User: How can a binder grip a site that combines the open edge of a β-strand, with backbone groups needing hydrogen bonds, and a mix of hydrophobic and charged side chains? The target is a DUF5615 domain-containing protein from Planctomycetota, and the design is an 82-residue minibinder.

Target: MTQAAIQFHLDECIPERVAHGLRRLDRECTTTHEAELRGATDLDHVEYCRKHAKVLVTRDRDFLRIADQGHEHAGIIFWTEKHPPSQLVRDIDALCFQTTLAELRNAVIYV

Starting binder: MREEKEIEVDPDDSLEEIAEKVARSFDAENVEFPDVPDGNRVILKGRIKRRGGTRYIVLIIDRDENGKIYRVVARLFDEEIQ

This is the structural model for those sequences.
């Protein structure tokens, strides 16, 4: 059984260097600018991620409320900010080995 | 080598109570997870301290629509945290 690669979408509040770090590790990701979502609502971001099967990376608690309201998604990584952006990159990279795409569906992941 | 266990918990356990049960199940000195809100499926990336070092642990918590826990899985990884 072949597992699809996990792809990530970073909301506006995630530093651009996180995207650069992930790409250095060969992790596919998009930023809000690249997805043409500047000025879009939080729900627009969730729907974009659901449609494209991307795991949303955020530090904005509003996405947690959207998930609690029952909106389907491909996974939401919530950065608690206990660690700096370089550690966030390492934690996201490690999750690709520590979880499966099926386990991430509709899950909120706290890092 | 990866270890994985289903952790016996009460449907109303708090995260602290779950963490204590995880620590006992793996014979750990300490287990740390971030604070979290409730949710139907919550995945926590944490740290577990055992004799021989600190390692990553992943905790998967499933709750029903009433917020009652029905499944907890803990996945321990061999890589030591430096």
């Amino acid at each position: 059984m072949t597992q699809a690669a996990i792809q990530f979408h970073l909301d506006e509040c995630i530093p651009e260097r996180v995207a650069h770090g992930l790409r250095r590790l060969d992790r596919e990701c998009t930023t809000t600018h690249e997805a043409e979502l500047r000025g879009a609502t939080d729900l627009d971001h969730v729907e974009y991620c659901r449609k494209h099967a991307k795991v949303l990376v955020t530090r904005d608690r509003d996405f947690l409320r959207i998930a609690d309201q029952g909106h389907e998604h491909a996974g939401i990584i919530f950065w608690t900010e206990k660690h700096p952006p370089s550690q966030l990159v390492r934690d996201i990279d490690a999750l690709c080995f520590q979880t499966t795409l099926a386990e991430l569906r509709n899950a909120v992941i706290y890092v | 080598m990866r270890e994985e266990k289903e952790i016996e918990v009460d449907p109303d356990d708090s995260l602290e109570e779950i963490a204590e049960k995880v620590a006992r199940s793996f014979d750990a000195e300490n287990v740390e997870f971030p604070d979290v809100p409730d949710g139907n499926r919550v995945i926590l990336k944490g740290r577990i301290k055992r004799r021989g070092g600190t390692r990553y642990i992943v905790l998967i918590i499933d709750r029903d629509e009433n917020g009652k826990i029905y499944r907890v899985v803990a996945r321990l990884f061999d890589e030591e945290i430096q």

Reply: The starting design pairs its third strand with that edge. Binder Arg41, Ile43 and Lys45 make backbone hydrogen bonds with target Val108 and Tyr110. A binder loop also covers target Tyr110, while the fourth and fifth strands meet a target helix at Gln98. All structures and binding outcomes here are computed predictions, and none comes from an experiment. Each round makes substitutions in the best binder so far, called the reference.

User: Binder Phe77, on the fifth strand, rests against target Gln98. What does phenylalanine 77 to leucine do?

Reply: The design ranks lower, so the start remains the reference. The variant cannot be placed reliably on the target, which leaves no contacts to explain the drop.

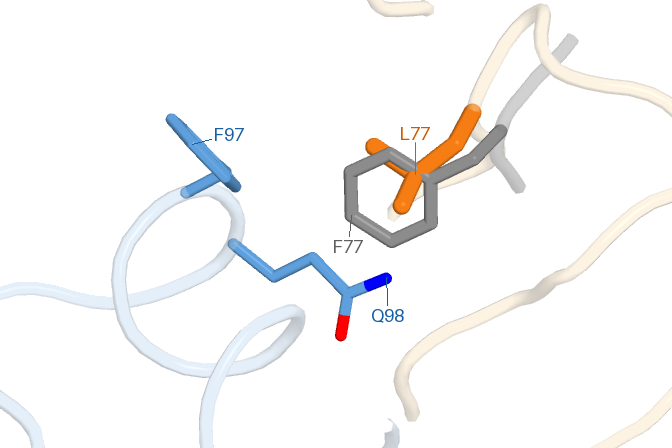
Phenylalanine 77 to leucine beside target Phe97 and Gln98, with the old side chain gray, the new one orange and target residues blue. In every panel, a dashed line is a polar contact in that particular model; a bond that most other predictions lack is treated as absent in the text.

User: And phenylalanine 77 to isoleucine, at that same contact?

Reply: It is predicted to bind more weakly and is dropped. Its placement is also uncertain. In this design, the broad ring may give support that smaller aliphatic side chains do not.

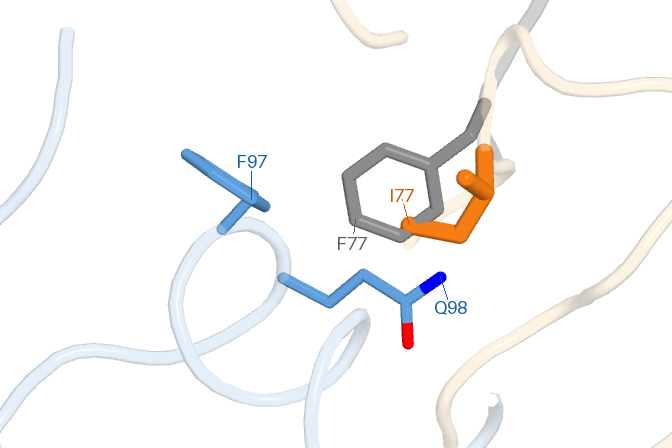
Phenylalanine 77 to isoleucine beside target Phe97 and Gln98.

User: What about glutamate 32 to arginine with arginine 41 to lysine? Binder Glu32, on the second strand, has no lasting contact. Binder Arg41 touches target Ala107 and hydrogen-bonds to the target backbone at Glu103 and Val108.

Reply: The pair ranks higher and becomes the reference. Binder Arg32 finds no partner, but Lys41 keeps the old contacts, leans on target Glu103 and adds a hydrogen bond to the backbone of target Ala102. That may help, though this round isolates neither substitution.

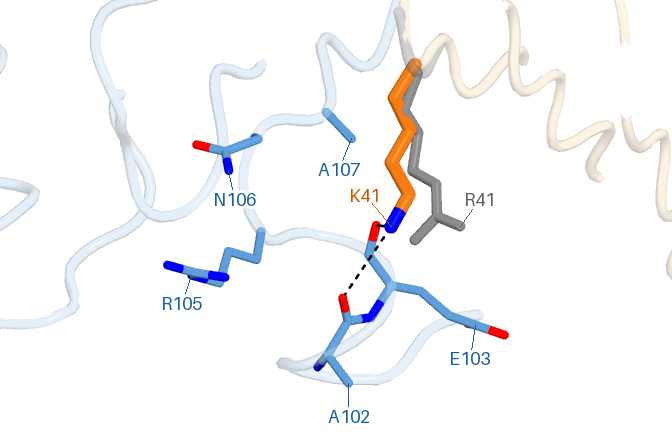
Arginine 41 to lysine near target Ala102, Glu103 and Ala107.

User: Binder Val58, on the fourth strand, touches target Gln98. Binder Arg75 hydrogen-bonds to that residue's backbone and forms a salt bridge with target Glu103. How do valine 58 to tyrosine and arginine 75 to glutamine fare?

Reply: They rank far lower and are discarded. No dependable binding arrangement emerges. Tyrosine may crowd the helix and glutamine lacks the charge for a salt bridge, so either could be responsible.

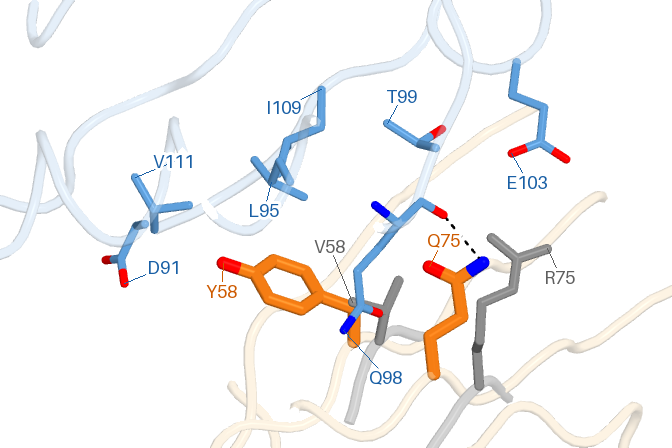
Valine 58 to tyrosine and arginine 75 to glutamine near target Leu95, Gln98 and Glu103.

User: Binder Arg32 has no stable partner. What follows from arginine 32 to aspartate?

Reply: The design is predicted to bind far more tightly and is the new reference. Binder Asp32 forms a salt bridge with target Lys82. Since glutamate here makes no lasting contact in the starting design, the benefit probably depends on geometry as well as negative charge.

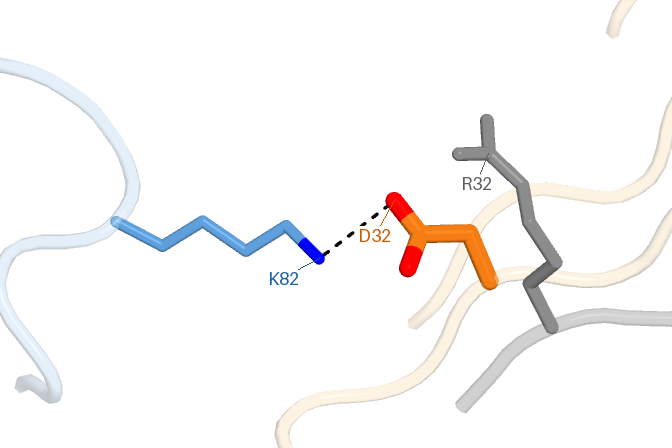
Arginine 32 to aspartate beside target Lys82.

User: Consider valine 36 to alanine, isoleucine 60 to tryptophan and phenylalanine 77 to alanine. The loop valine grazes target Tyr110, the fourth-strand isoleucine grazes target Glu103, and the phenylalanine lies on target Gln98.

Reply: This combination ranks lower and is not kept. Both alanines pack against the old partners, and the tryptophan meets target Thr99 and Glu103. Contacts appear with target His83 and Ala94, but binder Lys41 loses some of its hold and binder Lys45 loses a salt bridge to target Asp91. The interface seems to shift, with no single substitution clearly responsible.

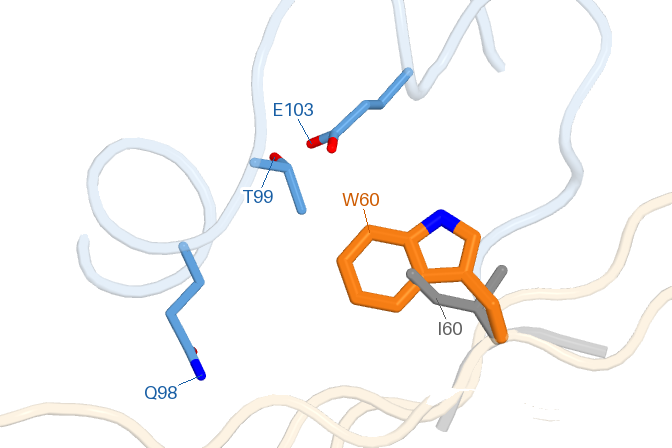
Isoleucine 60 to tryptophan near target Gln98, Thr99 and Glu103.

User: On the binder's third strand, Leu44 contacts target Tyr110, and Arg47 brushes target His83 and Gln87. What of leucine 44 to tyrosine with arginine 47 to glutamine?

Reply: Predicted binding is far weaker, so the reference stands. The tyrosine still meets target Tyr110, while the glutamine has no regular partner. Binder Pro34 leaves target Tyr110, and binder Tyr56 loses a hydrogen bond to target Gln87. The larger ring may displace the loop, though removing the arginine could also matter.

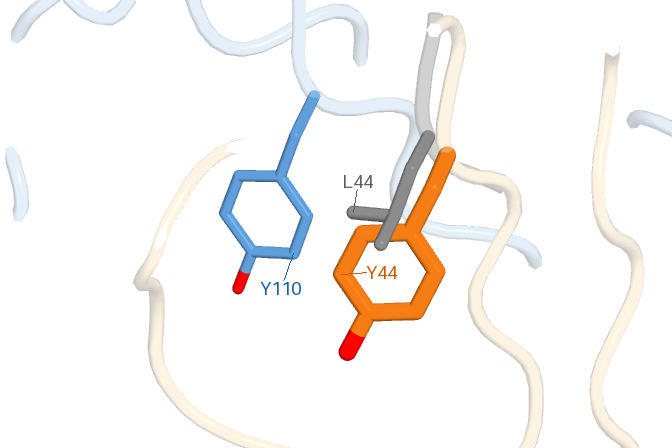
Leucine 44 to tyrosine beside target Tyr110.

User: How about aspartate 35 to proline, valine 36 to alanine and valine 58 to isoleucine? In the binder, loop residue Asp35 has no lasting contact, Val36 skims target Tyr110, and Val58 touches target Gln98.

Reply: The design ranks higher, and all three carry forward. Binder Pro35 and Pro34 now lie against target Thr80, the alanine settles on target Tyr110, and the isoleucine stays on target Gln98, although binder Lys45 loses its salt bridge. Proline restricts the backbone and may hold the loop in a useful shape, but the credit belongs to the set.

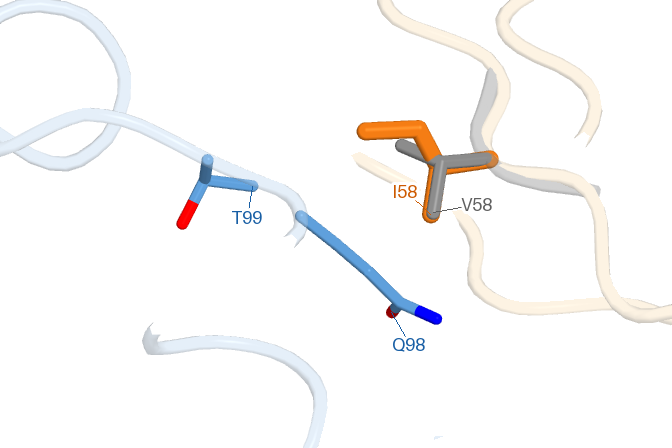
Valine 58 to isoleucine near target Gln98 and Thr99.

User: Take alanine 36 to isoleucine, lysine 45 to arginine and phenylalanine 77 to alanine. Binder Ala36 sits on target Tyr110, and binder Phe77 on target Gln98. The lysine touches target Asp91 and Val111 and hydrogen-bonds to target Gln98 and the Tyr110 backbone.

Reply: These rank far lower and are dropped. The arginine forms a salt bridge with target Asp91 but gives up the strand pairing. The isoleucine loses its contact, while binder Ala77 still reaches target Gln98. Despite new contacts along the target's helices, binder Asp32 and Pro34 lose their partners, suggesting that the loop side comes loose.

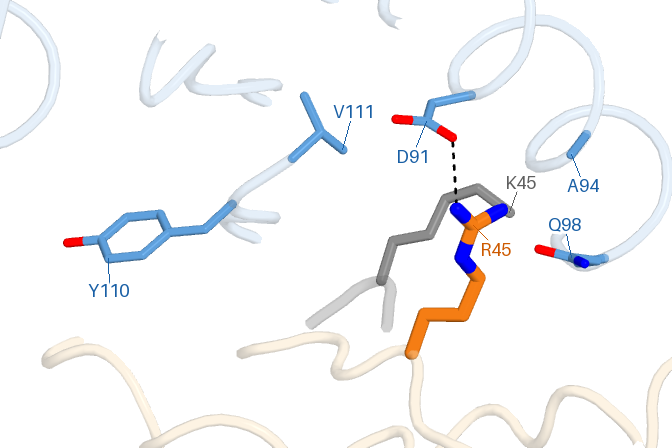
Lysine 45 to arginine near target Asp91, Gln98, Tyr110 and Val111.

User: Binder Pro37, in the loop, rests on target Tyr110. What does proline 37 to glutamate do?

Reply: It is predicted to bind more tightly and becomes the reference. The glutamate forms a salt bridge with target Arg61 and a backbone hydrogen bond to target Tyr110; unlike proline, it has a backbone NH to donate. These gains apparently outweigh the nearby negative charge of target Asp68 and the loss of hydrogen bonds from binder Asp38 to target Tyr110 and binder Lys41 to target Arg105.

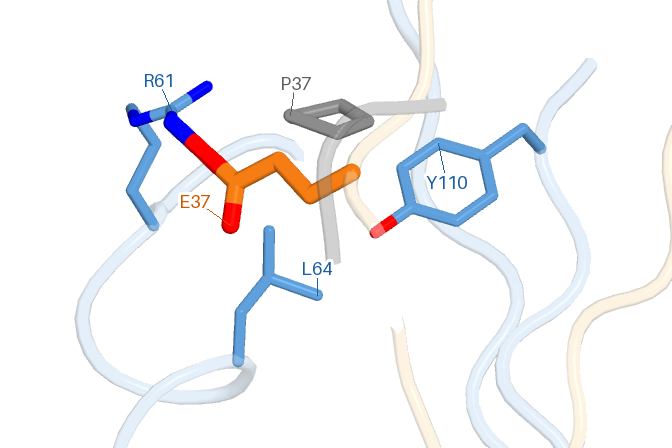
Proline 37 to glutamate near target Arg61, Leu64 and Tyr110.

User: Binder Ile58 lies against target Gln98. What about isoleucine 58 to alanine?

Reply: The design ranks far lower, so isoleucine stays. Alanine makes no lasting contact, and its methyl group probably leaves a gap against the helix that valine or isoleucine can fill.

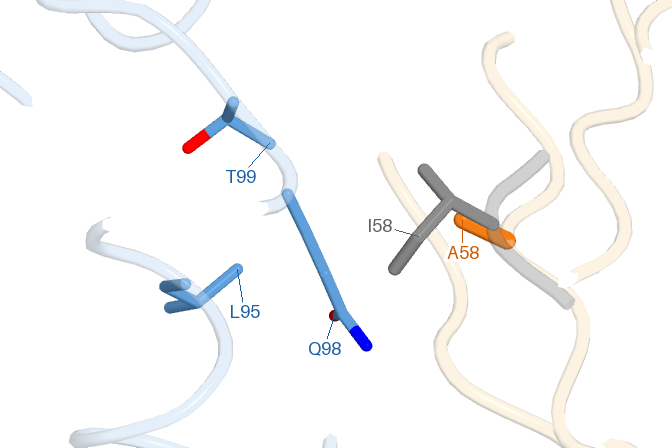
Isoleucine 58 to alanine near target Leu95, Gln98 and Thr99.

User: Binder Lys45 again has its salt bridge to target Asp91, alongside contacts with target Gln98, Tyr110 and Val111. How does lysine 45 to leucine compare?

Reply: It ranks about the same, and the reference is unchanged. Leucine preserves the strand pairing and touches target Asp91, Leu95 and Val111, while binder Arg47 takes over the salt bridge. This may offset the lysine's lost bonds and some contacts lost by binder Lys41 and Leu44.

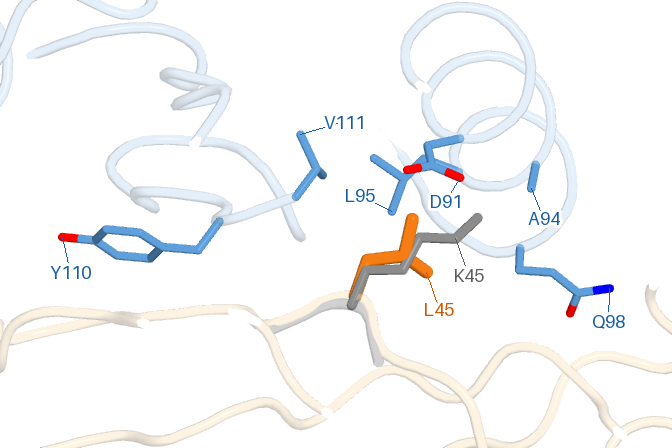
Lysine 45 to leucine near target Asp91, Leu95 and Val111.

User: Binder Tyr56, on the fourth strand, hydrogen-bonds to target Gln87. What happens with tyrosine 56 to histidine?

Reply: Predicted binding is essentially unchanged, and tyrosine stays. Histidine only brushes target Gln98, which suggests that the lost hydrogen bond contributes little.

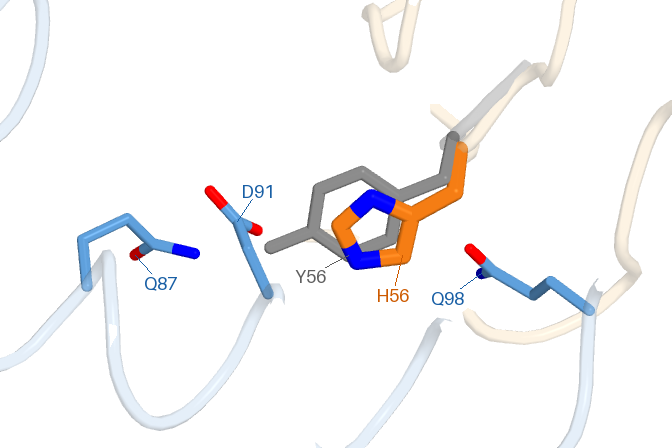
Tyrosine 56 to histidine near target Gln87, Asp91 and Gln98.

User: And isoleucine 60 to valine, where the isoleucine now rests on target Glu103?

Reply: It ranks about level and is not adopted. The shorter valine hardly reaches that glutamate, so close packing here seems dispensable.

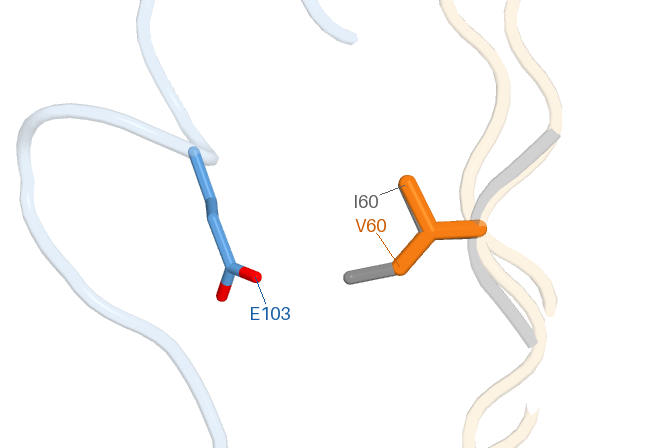
Isoleucine 60 to valine beside target Glu103.

User: Binder Ala36 sits against target Tyr110. What does alanine 36 to tyrosine give?

Reply: The variant is predicted to bind more weakly, so alanine remains. The new ring still contacts target Tyr110, but binder Pro34 leaves target Thr80 and binder Glu37 moves away from target Asp68. The added bulk probably shifts the loop, costing more than any relief of repulsion gains.

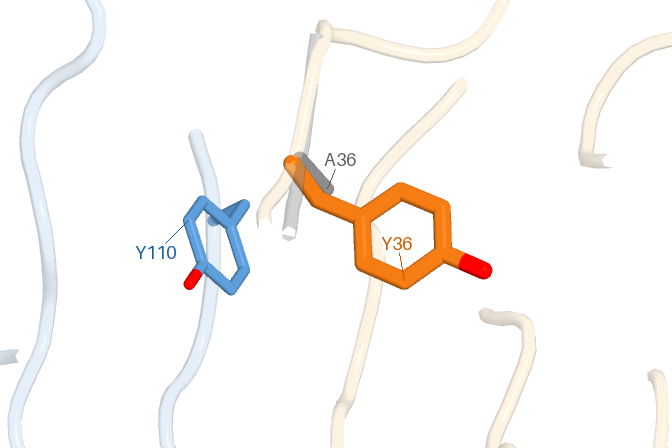
Alanine 36 to tyrosine beside target Tyr110.

User: Binder Lys41 bonds to the target backbone at Ala102, Glu103 and Val108, and packs against target Glu103 and Ala107. What about lysine 41 to arginine?

Reply: The ranking hardly moves, and lysine is retained. Arginine keeps everything except the bond to target Ala102. Either long, positive side chain appears to suit these backbone carbonyls.

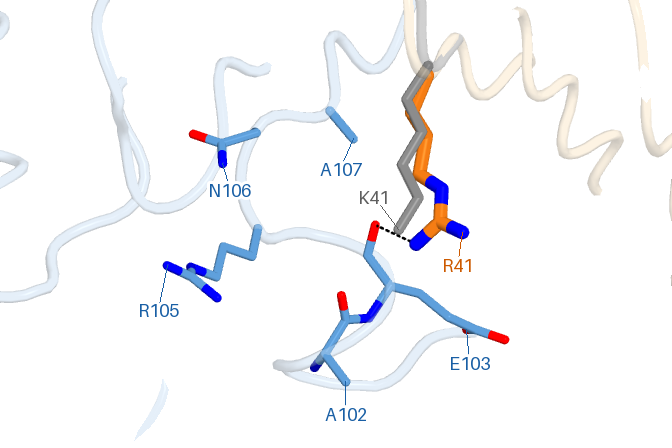
Lysine 41 to arginine near target Ala102, Glu103 and Ala107.

User: How does tyrosine 56 to glycine fare, given the tyrosine's hydrogen bond to target Gln87?

Reply: It is predicted to bind about as tightly, leaving the reference in place. Glycine has no stable target contact, so this side chain seems to add little to the interface.

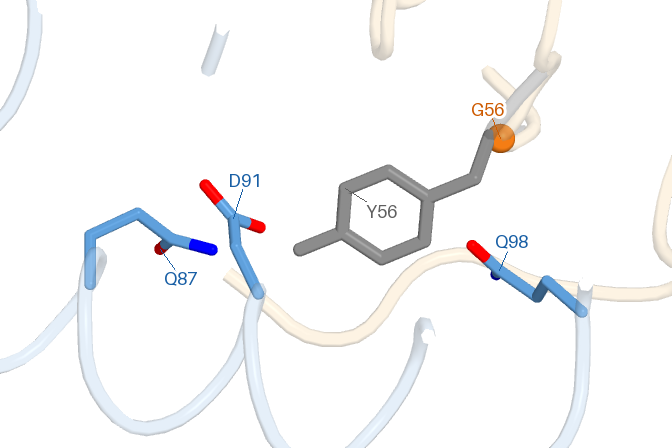
Tyrosine 56 to glycine near target Gln87, Asp91 and Gln98.

User: And tyrosine 56 to glutamate, starting from that same hydrogen bond?

Reply: The rank is again similar, and the reference holds. Glutamate hydrogen-bonds to target Gln98 but sits near the like charge of target Asp91. These effects may cancel, or both may be small.

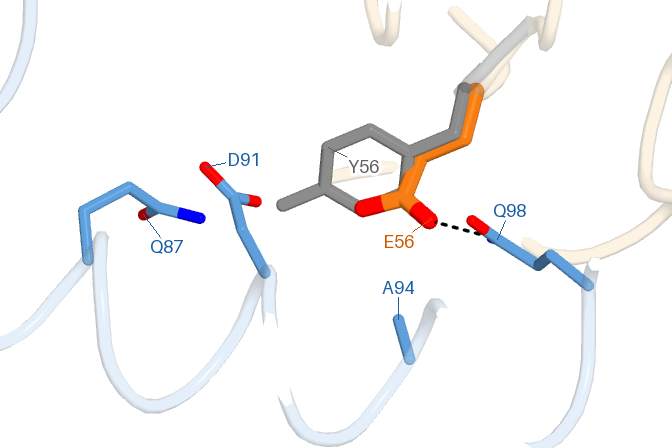
Tyrosine 56 to glutamate near target Gln87, Asp91 and Gln98.

User: What about tyrosine 56 to histidine with phenylalanine 77 to leucine? The old residues contact target Gln87 and Gln98, respectively.

Reply: The pair ranks about the same and is not carried forward. Histidine touches target Ala94, and leucine meets target Ala94, Phe97 and Gln98. Binder Phe33 and Arg75 gain hydrogen bonds, while binder Glu37 and Lys41 lose some. Leucine ranks lower in the starting design, so its tolerance here may reflect the accumulated substitutions or the accompanying histidine.

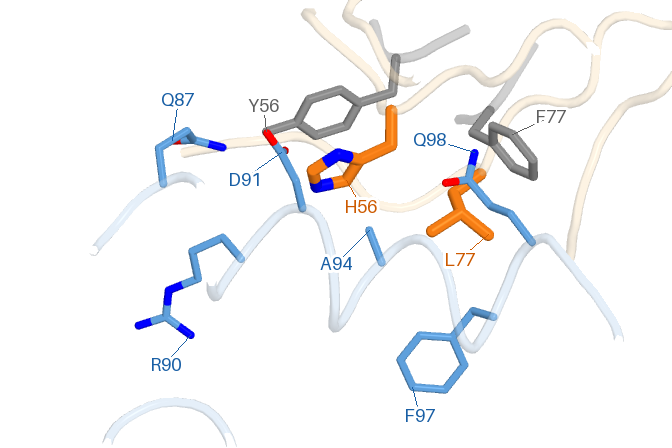
Tyrosine 56 to histidine and phenylalanine 77 to leucine near target Gln87, Ala94, Phe97 and Gln98.

User: Which design ranks highest overall?

Reply: It is the reference established by proline 37 to glutamate: MREEKEIEVDPDDSLEEIAEKVARSFDAENVDFPPAEDGNKVILKGRIKRRGGTRYIILIIDRDENGKIYRVVARLFDEEIQ

It also carries glutamate 32 to aspartate, aspartate 35 to proline, valine 36 to alanine, arginine 41 to lysine and valine 58 to isoleucine. It is predicted to bind far more tightly than the start, with a confidently modelled interface.

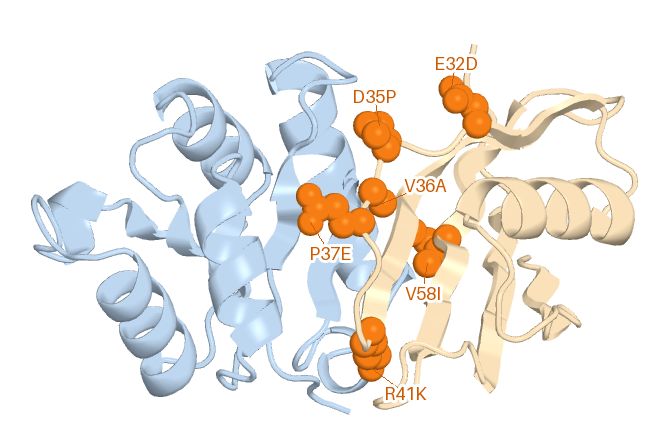
The final complex, with the target pale blue, the binder pale orange and side chains that differ from the start as orange spheres.

User: What does this target want from a binder?

Reply: The predictions favor a strand paired with target Val108 and Tyr110 through binder positions 41, 43 and 45. Lysine or arginine suits 41, and lysine or leucine suits 45. Between them, hydrophobic binder residues Val42, Ile43 and Leu44 cover target Ala107, Ile109 and Tyr110.

On one side, they favor acidic residues that reach the target's positive charges: binder Asp32 for target Lys82, and binder Glu37 for target Arg61. The intervening Pro34, Pro35 and Ala36 of the binder form a compact surface against target Thr80 and Tyr110.

On the other side, they favor a medium-sized, branched hydrophobic residue at binder position 58, against target Gln98. Binder Arg75 pairs with target Glu103, and phenylalanine is the safer choice at binder position 77. Binder position 56 is permissive, and 60 accepts valine or isoleucine.

They argue against alanine at binder position 58 and tyrosine at 36. Large aromatics at 44, 58 or 60, and losing the charge at 75 or the strand pairing at 45, also look best avoided, although that evidence comes only from combined substitutions.